# A nanobody against a bacterial VRR-NUC domain-containing protein

The site on this bacterial VRR-NUC domain-containing protein posed a problem of mixed chemistry. Nonpolar side chains from helices and a strand lay among lysines, arginines and acidic residues, so a binder had to bury oily surface while accommodating charges and backbone polar groups. All structures and binding outcomes here were computed, and none was measured.

Target sequence: MSNGVVEGFNPAKKPKKREFKIEDYLKEQVEKIGGKCYKFVSPGYDGMPDRIVVFSGCVIFVETKRPGKKPRALQKIRLEELQMQGVITAVVSTKKEADFIVDFLSTRYWRT

Starting nanobody: QVQLQESGGGLVQPGGSLRLSCAASGRTFSTYNMSWFRQAPGKEREFVAVALRNGGSTFYADSVQGRFTVSRDDAKNTVYLQMNSLKPEDTAVYYCAISRALTLSDELLYWGQGTQVTVSS

This is the structural model for those sequences.
């Protein structure tokens, strides 16, 4: 886990080998372009995507997974329900996939 | 039950144009994102373009931006790729793919059979 405020402090501290977390990477990259990446919690509805990404009027519900993992059956159902309502959904498990979503978002800023 | 069939590939000279089509059979696909990918010999399959559901948004790989145009006709369950200003580097098998989520994951995409595009003088 990284914290921008803490980064400048840690020279006195041996680097901890933090596990790479795609959700942290996604959040960081979204914030670099001026967007927001919120944790999404929906009490009473299991399997909902775990992130809401927003930028310049574009909203994407994102399910993050470890590399090589797929959404479980209930997660797939929730993604489909959101898509049927016209919401953009995404599944992200790698840096390349996160970068793809961020590149998509960045093009929304200039759309008419 | 879902079948995707690409057509329109072929041999073309550099600077030329081709239009690929991908017809989806089965139920409606108006709720799916419809995408094009390509794979050149010895290379990994790469994203080319996507037409999101609702006939609106498109998004392109940098390498084809400004030269290729993706469009869809939901009444015909068909997605098109208009390819202009073709270069030898565009030589590849082109695949159409559909998914509900915006994704690059092979496991979440339903793939067509592919059509060969060869750009050579």
């Amino acid at each position: 886990m990284s914290n921008g405020v803490v980064e400048g402090f840690n020279p006195a501290k041996k680097p901890k080998k933090r596990e790479f977390k795609i959700e942290d990477y996604l959040k960081e990259q979204v914030e670099k372009i001026g967007g927001k990446c919120y944790k999404f919690v929906s009490p009473g509805y299991d399997g909902m995507p775990d992130r809401i990404v927003v930028f310049s009027g574009c909203v994407i519900f994102v399910e993050t997974k470890r590399p090589g993992k797929k959404p479980r059956a209930l997660q797939k159902i929730r993604l489909e329900e959101l898509q049927m309502q016209g919401v953009i959904t995404a599944v992200v498990s790698t840096k390349k996939e996160a970068d793809f979503i961020v590149d998509f978002l960045s093009t929304r800023y200039w759309r008419t | 039950q879902v079948q995707l069939q690409e057509s329109g590939g072929g041999l073309v000279q550099p600077g030329g144009s081709l239009r690929l089509s991908c017809a989806a059979s089965g139920r409606t696909f108006s709720t799916y994102n419809m995408s094009w990918f390509r794979q050149a010999p010895g290379k990994e399959r790469e994203f080319v373009a996507v037409a999101l559901r609702n006939g609106g948004s498109t998004f392109y790989a940098d390498s084809v931006q400004g030269r290729f145009t993706v469009s869809r006709d939901d009444a015909k369950n068909t997605v098109y790729l208009q390819m202009n200003s073709l270069k030898p580097e565009d030589t590849a098998v082109y695949y159409c793919a559909i998914s509900r989520a915006l994704t690059l994951s092979d496991e979440l995409l339903y793939w067509g059979q592919g059509t060969q595009v060869t750009v050579s003088s």

Numbering is sequential along each chain and follows no antibody scheme. In the starting model, the binder's CDR2 loop and nearby F59 met the target's I88 and its helix bearing F100 and F104. CDR3 reached the same helix and ran along the target's T89–V91 strand. Each mutant was made from the running best and compared with it.

## E107R

With E107R, the binder's predicted hold on the target loosened. The CDR3 glutamate had rested against the target's K70, whereas arginine found no lasting partner. Placing a positive charge near a lysine was probably unfavorable. The starting design remained the running best.

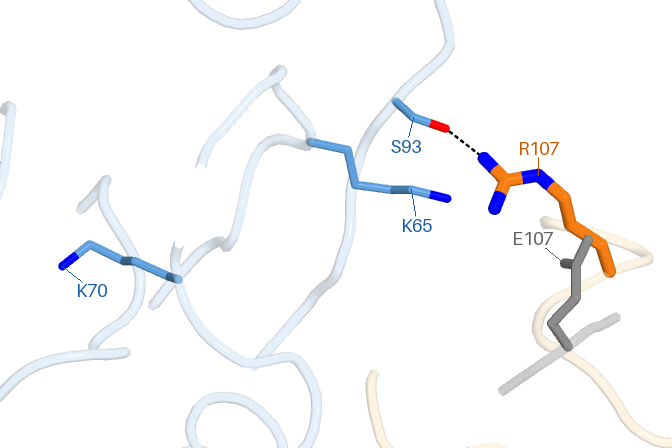
E107R near target K65, K70 and S93, with the old side chain gray, the new one orange and target residues blue. In every panel, a dashed line is a polar contact in that particular model; the discussion ignores those that don't recur across predictions.

## S57A, R100Y and L104F

When S57A, R100Y and L104F were modeled, the complex was greatly destabilized. In CDR2, alanine gave up the serine's hydrogen bond to target R108. In CDR3, Y100 exchanged the arginine's contact with target Q83 for K76, L79 and a backbone hydrogen bond to T89, while F104 kept the leucine's neighbors and added a backbone bond to target E97. The binder's L52 also left target I88. No single mutation could be blamed, and all were dropped.

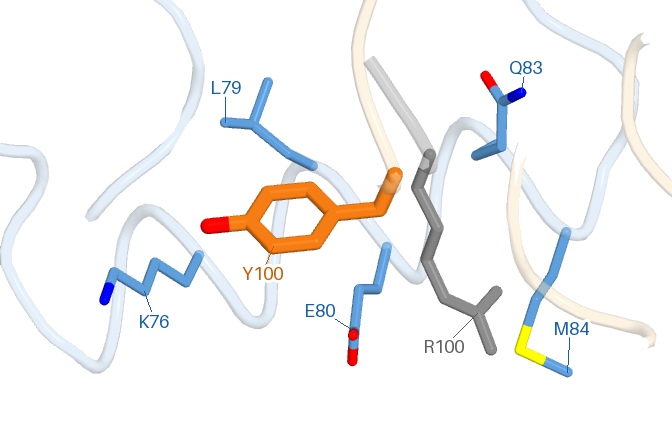
R100Y beside target K76, L79, E80, Q83 and M84.

## R53W, E107D and L108Y

As a result of R53W, E107D and L108Y, predicted affinity increased. In CDR2, R53 had hydrogen-bonded to the backbone of target Q83; tryptophan spread across Q83 and the G86–I88 loop. In CDR3, D107 left target K70 for P71 and a backbone hydrogen bond to K76. Y108 kept the leucine's contact with target V91 and added P71, K76 and L79.

The broad rings plausibly covered more nonpolar surface, although no mutation was tested alone. This triple mutant became the running best.

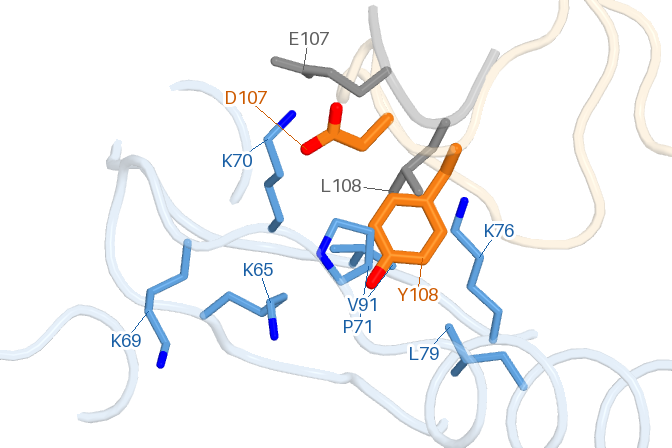
L108Y and E107D near target K70, P71, K76, L79 and V91.

## T31I, S57H and F59Y

The mutant with T31I, S57H and F59Y seemed a weaker binder in the model. In CDR1, isoleucine kept the backbone hydrogen bond to target Q83 but lost M84. H57 settled against target Y109, which serine had only grazed. Y59 hydrogen-bonded to target D103 but lost T107, and the binder's D62 now lay close to D103. That pairing of like charges may have offset the new bond. The set was discarded.

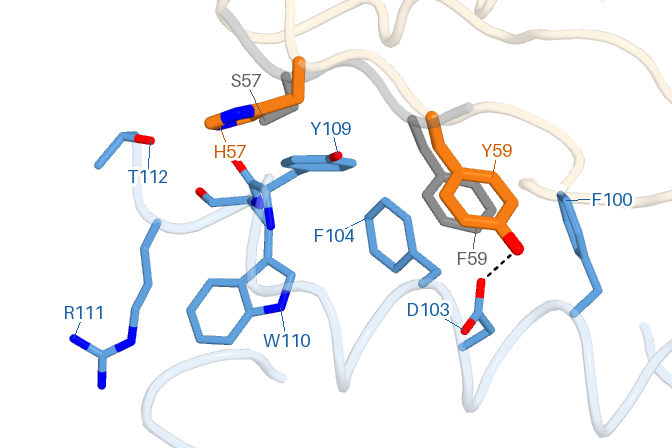
F59Y and S57H near target F100, D103, F104, Y109 and W110.

## L102A

Once the binder took on L102A, its predicted engagement was severely impaired. This CDR3 leucine had nestled among the target's I88, F100, I101 and F104, while its backbone paired with target T89 and V91. Alanine retained only F104 and the T89 bond. The binder moved on the surface, and its T31 and W53 lost target Q83. The leucine thus appeared to anchor the whole arrangement, and it was kept.

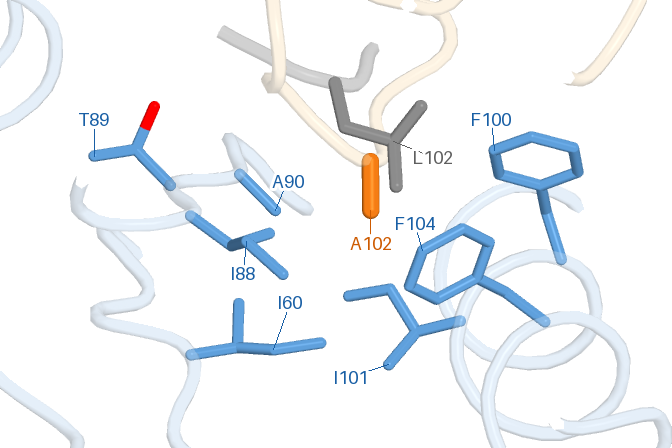
L102A among target I88, T89, F100, I101 and F104.

## F59T

With F59T, the modeled hold loosened sharply. The binder's phenylalanine had lain along the target helix, across F100, D103, F104 and T107, while threonine merely brushed F104. A small polar side chain probably could not replace a ring covering successive helical turns. The running best stood.

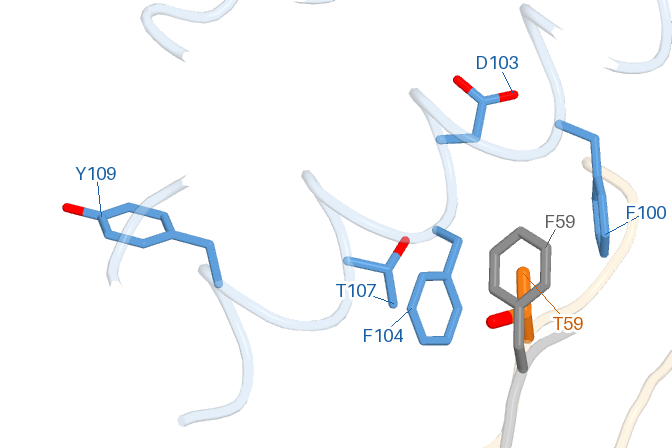
F59T facing target F100, D103, F104 and T107.

## W53F, L102H and L104E

When W53F, L102H and L104E were modeled, the complex was strongly destabilized. No reliable binding arrangement emerged, so the new contacts were unknown. The mutations shrank the ring covering the target's G86–I88 loop, made the leucine anchor polar, and put an acid where the binder had met target E97 and F100. Any of these could have hurt, and none was kept.

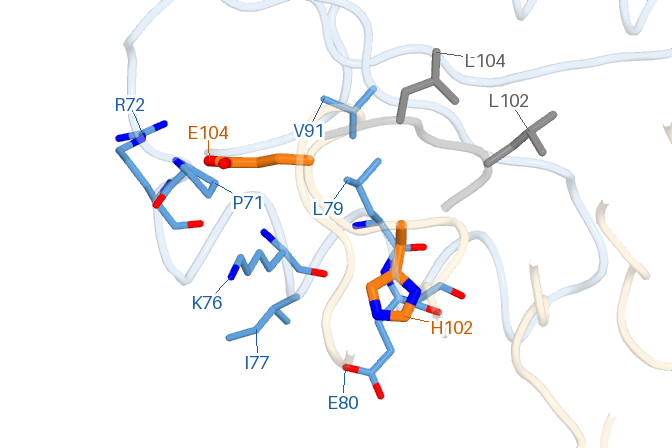
L102H and L104E, with the mutant laid onto the earlier design's pose, near target P71, K76, L79, E80 and V91.

## L102Y

As a result of L102Y, computed affinity fell steeply. Tyrosine still touched target I88 and F104 but lost F100, I101 and the backbone bond to V91. The binder was displaced, and a new salt bridge from its D107 to target K76 did not compensate. The hydroxyl-bearing ring was presumably a poor fit for the space leucine had filled, so leucine stayed.

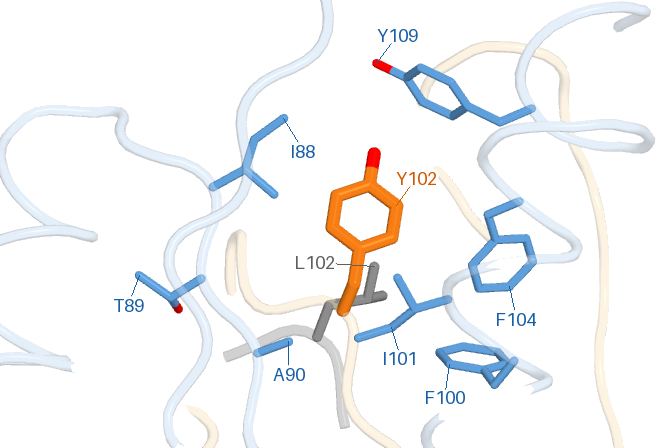
L102Y among target I88, T89, F100, I101 and F104.

## L104Y

The L104Y mutant appeared a much weaker binder in the model. The CDR3 leucine had touched target E97 and F100. Tyrosine kept both, reached K96 and made a backbone hydrogen bond to E97, while the binder's D107 lost target P71. These contacts did not explain so large a decline. The mutation was dropped.

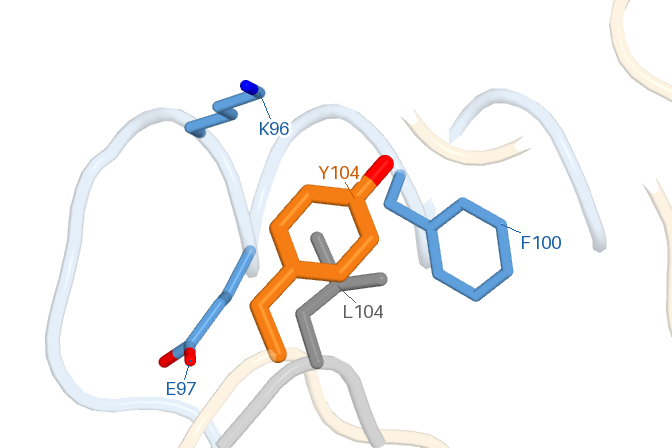
L104Y against target K96, E97 and F100.

## L52S, T103V and L104R

With L52S, T103V and L104R, predicted engagement was badly impaired, and the binder could not be placed with any certainty. Serine removed a CDR2 leucine that had touched target I88 and F104. Valine replaced a CDR3 threonine only marginally involved at the interface, and arginine brought charge to a position facing target F100. Loss of nonpolar packing was a plausible cause, but the effects could not be separated. The running best was unchanged.

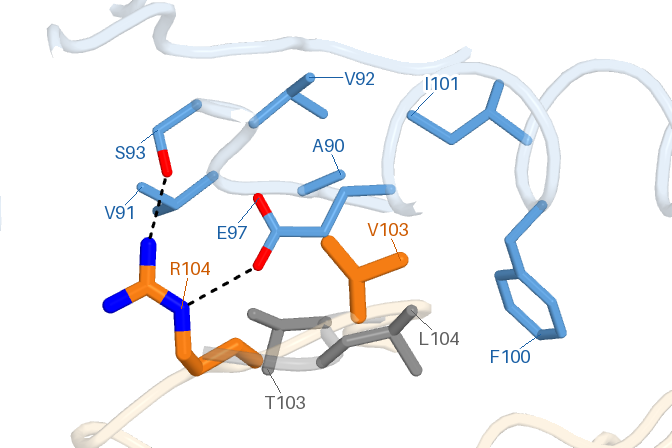
L104R and T103V near target V91, E97, F100 and I101.

## L102T

With L102T, the predicted hold became far looser. Threonine kept the backbone bond to target T89 but none of the leucine's nonpolar contacts, and the binder's neighboring A101 stopped touching T89. The side chain was probably too short and polar for this hydrophobic cluster, and it was not adopted.

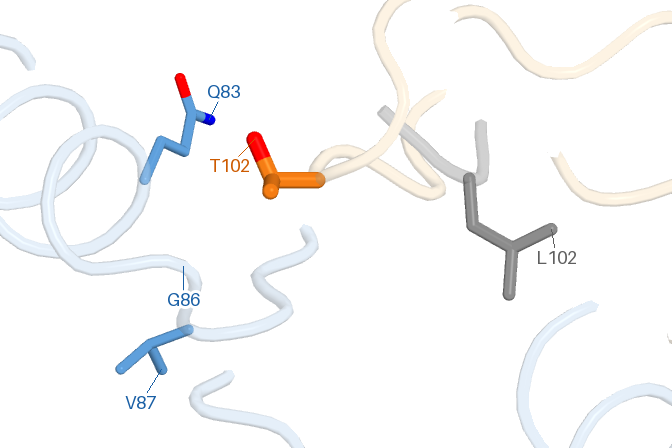
L102T, with the old binder laid onto the new pose, near target Q83, G86 and V87.

## L52M, D107S and Y108A

When L52M, D107S and Y108A were modeled, the complex lost much of its stability. M52 traded target I88 for F100, and S107 left target P71 and K76 for a backbone hydrogen bond to Q83. A108 lost the tyrosine's entire patch, from target P71 to V91. The binder settled differently, forming salt bridges to target K70 and K96 that apparently could not replace the lost packing. None of the mutations went forward.

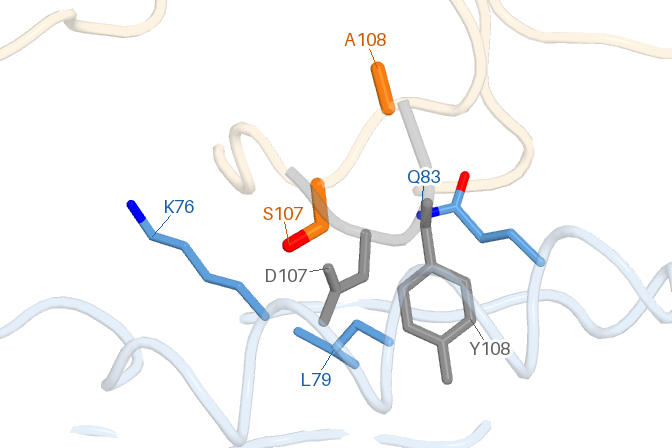
Y108A and D107S, with the old binder laid onto the new pose, near target K76, L79 and Q83.

## L102V

As a result of L102V, predicted affinity dropped markedly. Valine preserved the backbone pairing with target T89 and V91 and still touched F100 and I101, but it fell short of I88 and F104. Nonpolar character alone therefore seemed insufficient: the position also needed the reach of leucine, which was retained.

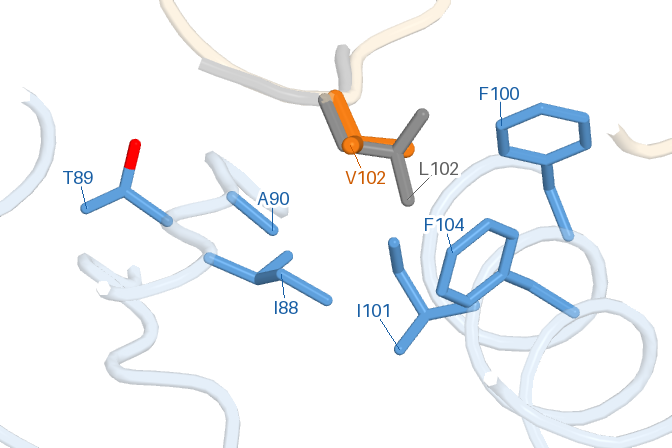
L102V among target I88, T89, F100, I101 and F104.

## L52V, S57A and Y108Q

The mutant carrying L52V, S57A and Y108Q looked far weaker in the model. V52 kept target F104 but lost I88, and A57 lost the serine's faint contacts. Q108 only skimmed target P71, where tyrosine had also covered K76, L79 and V91. The binder changed position, and its W53 came away from target V87 and I88. Thinner packing in both loops was the likely cost, and the set was rejected.

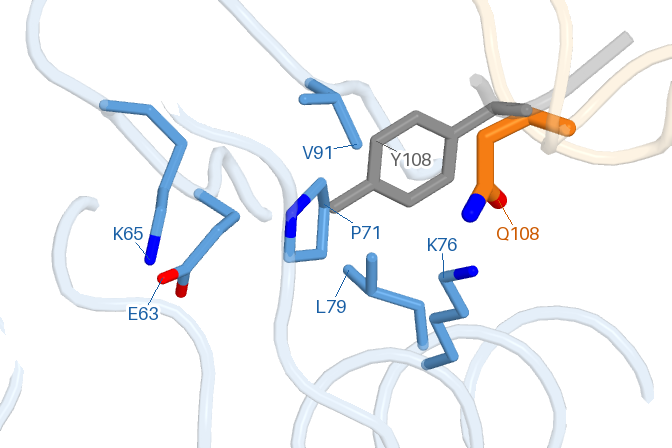
Y108Q near target P71, K76, L79 and V91.

## L52R

When the binder took on L52R alone, its expected engagement was greatly impaired. Arginine touched target F104 but not I88, and the binder's adjacent W53 lost target Q83 and V87. Like methionine and valine in earlier mutants, it failed to span I88 and F104, suggesting that leucine's shape mattered as well as its lack of charge. Leucine was kept.

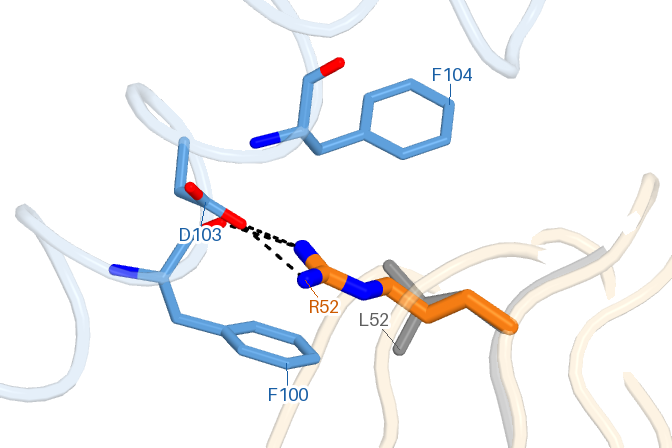
L52R, with the old binder laid onto the new pose, near target F100, D103 and F104.

## A101L

With A101L, the predicted hold tightened. This CDR3 alanine had touched target T89 and A90, and leucine extended the contact to L79 and V91. The binder's T58 gained a backbone hydrogen bond to target R108, although its D107 lost target P71 and K76, and its Y108 also lost K76. Filling spare nonpolar space beside the strand seemingly outweighed those losses. This mutant became the running best.

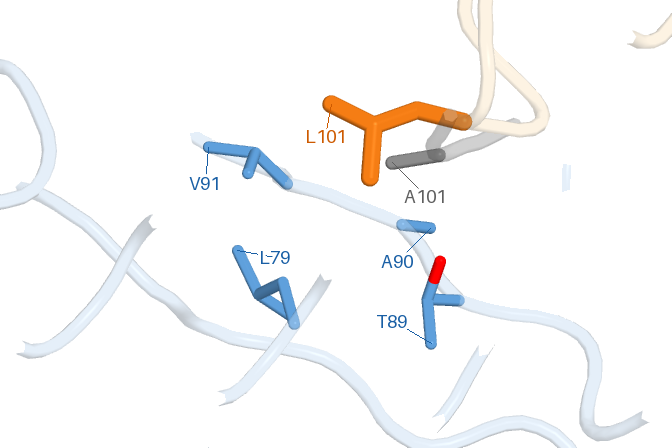
A101L against target L79, T89, A90 and V91.

## L104I

When L104I was modeled, the complex was stabilized. In the running best, this CDR3 leucine touched target K96 and F100, and isoleucine added E97. Tyrosine had reached the same residues and fared poorly, so the contacts alone did not explain the gain. A compact, branched aliphatic side chain may simply have fitted the helix better. The mutation was carried forward.

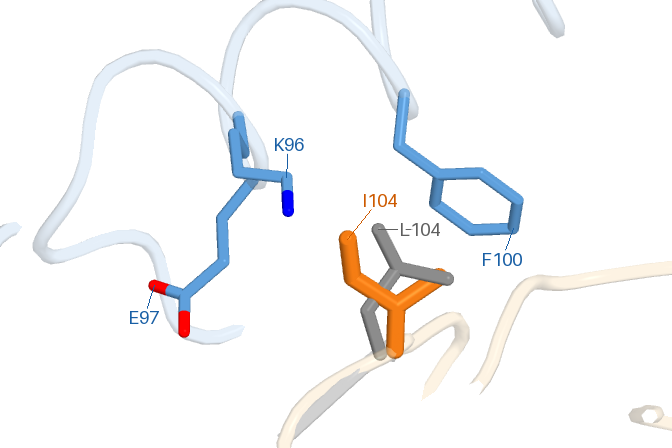
L104I against target K96, E97 and F100.

## The final design

The best design overall carried R53W, A101L, L104I, E107D and L108Y. Its modeled interface was confidently defined, and it was predicted to bind far better than the starting nanobody.

Final sequence: QVQLQESGGGLVQPGGSLRLSCAASGRTFSTYNMSWFRQAPGKEREFVAVALWNGGSTFYADSVQGRFTVSRDDAKNTVYLQMNSLKPEDTAVYYCAISRLLTISDDYLYWGQGTQVTVSS

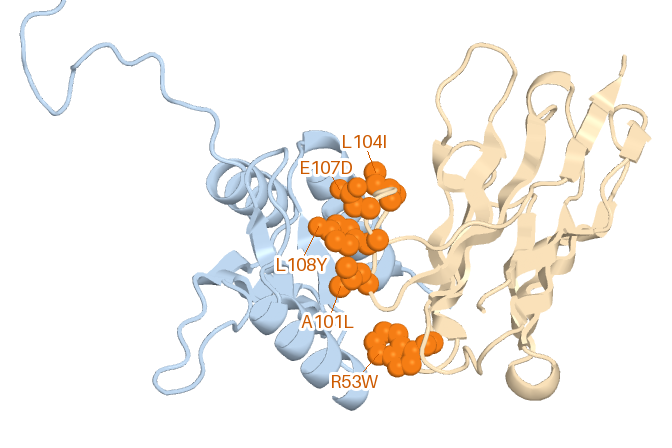
The final complex, with the target pale blue, the binder pale orange and side chains that differ from the start as orange spheres.

## What the target wants from a binder

The predictions favored closely fitted nonpolar side chains around the target's I88, F100, I101 and F104. Binder position 102 needed leucine there, with its backbone bonded to target T89; smaller, polar and aromatic replacements all fared badly. Binder L52 spanned target I88 and F104, and binder F59 supplied a ring along the helix. In CDR3, leucine was favored at 101 against the target strand, and isoleucine at 104 against the helix.

At the edges, the models favored binder W53 over the target's G86–I88 loop and binder Y108 against target P71 and V91, though these arrived together with D107 and their separate contributions remained unknown.

The predictions argued against shrinking or charging the central leucines, removing the ring at binder position 59, placing an aromatic residue at 104, or putting arginine at 107 near target K70. New hydrogen bonds and salt bridges repeatedly failed to rescue mutants that had lost their nonpolar fit.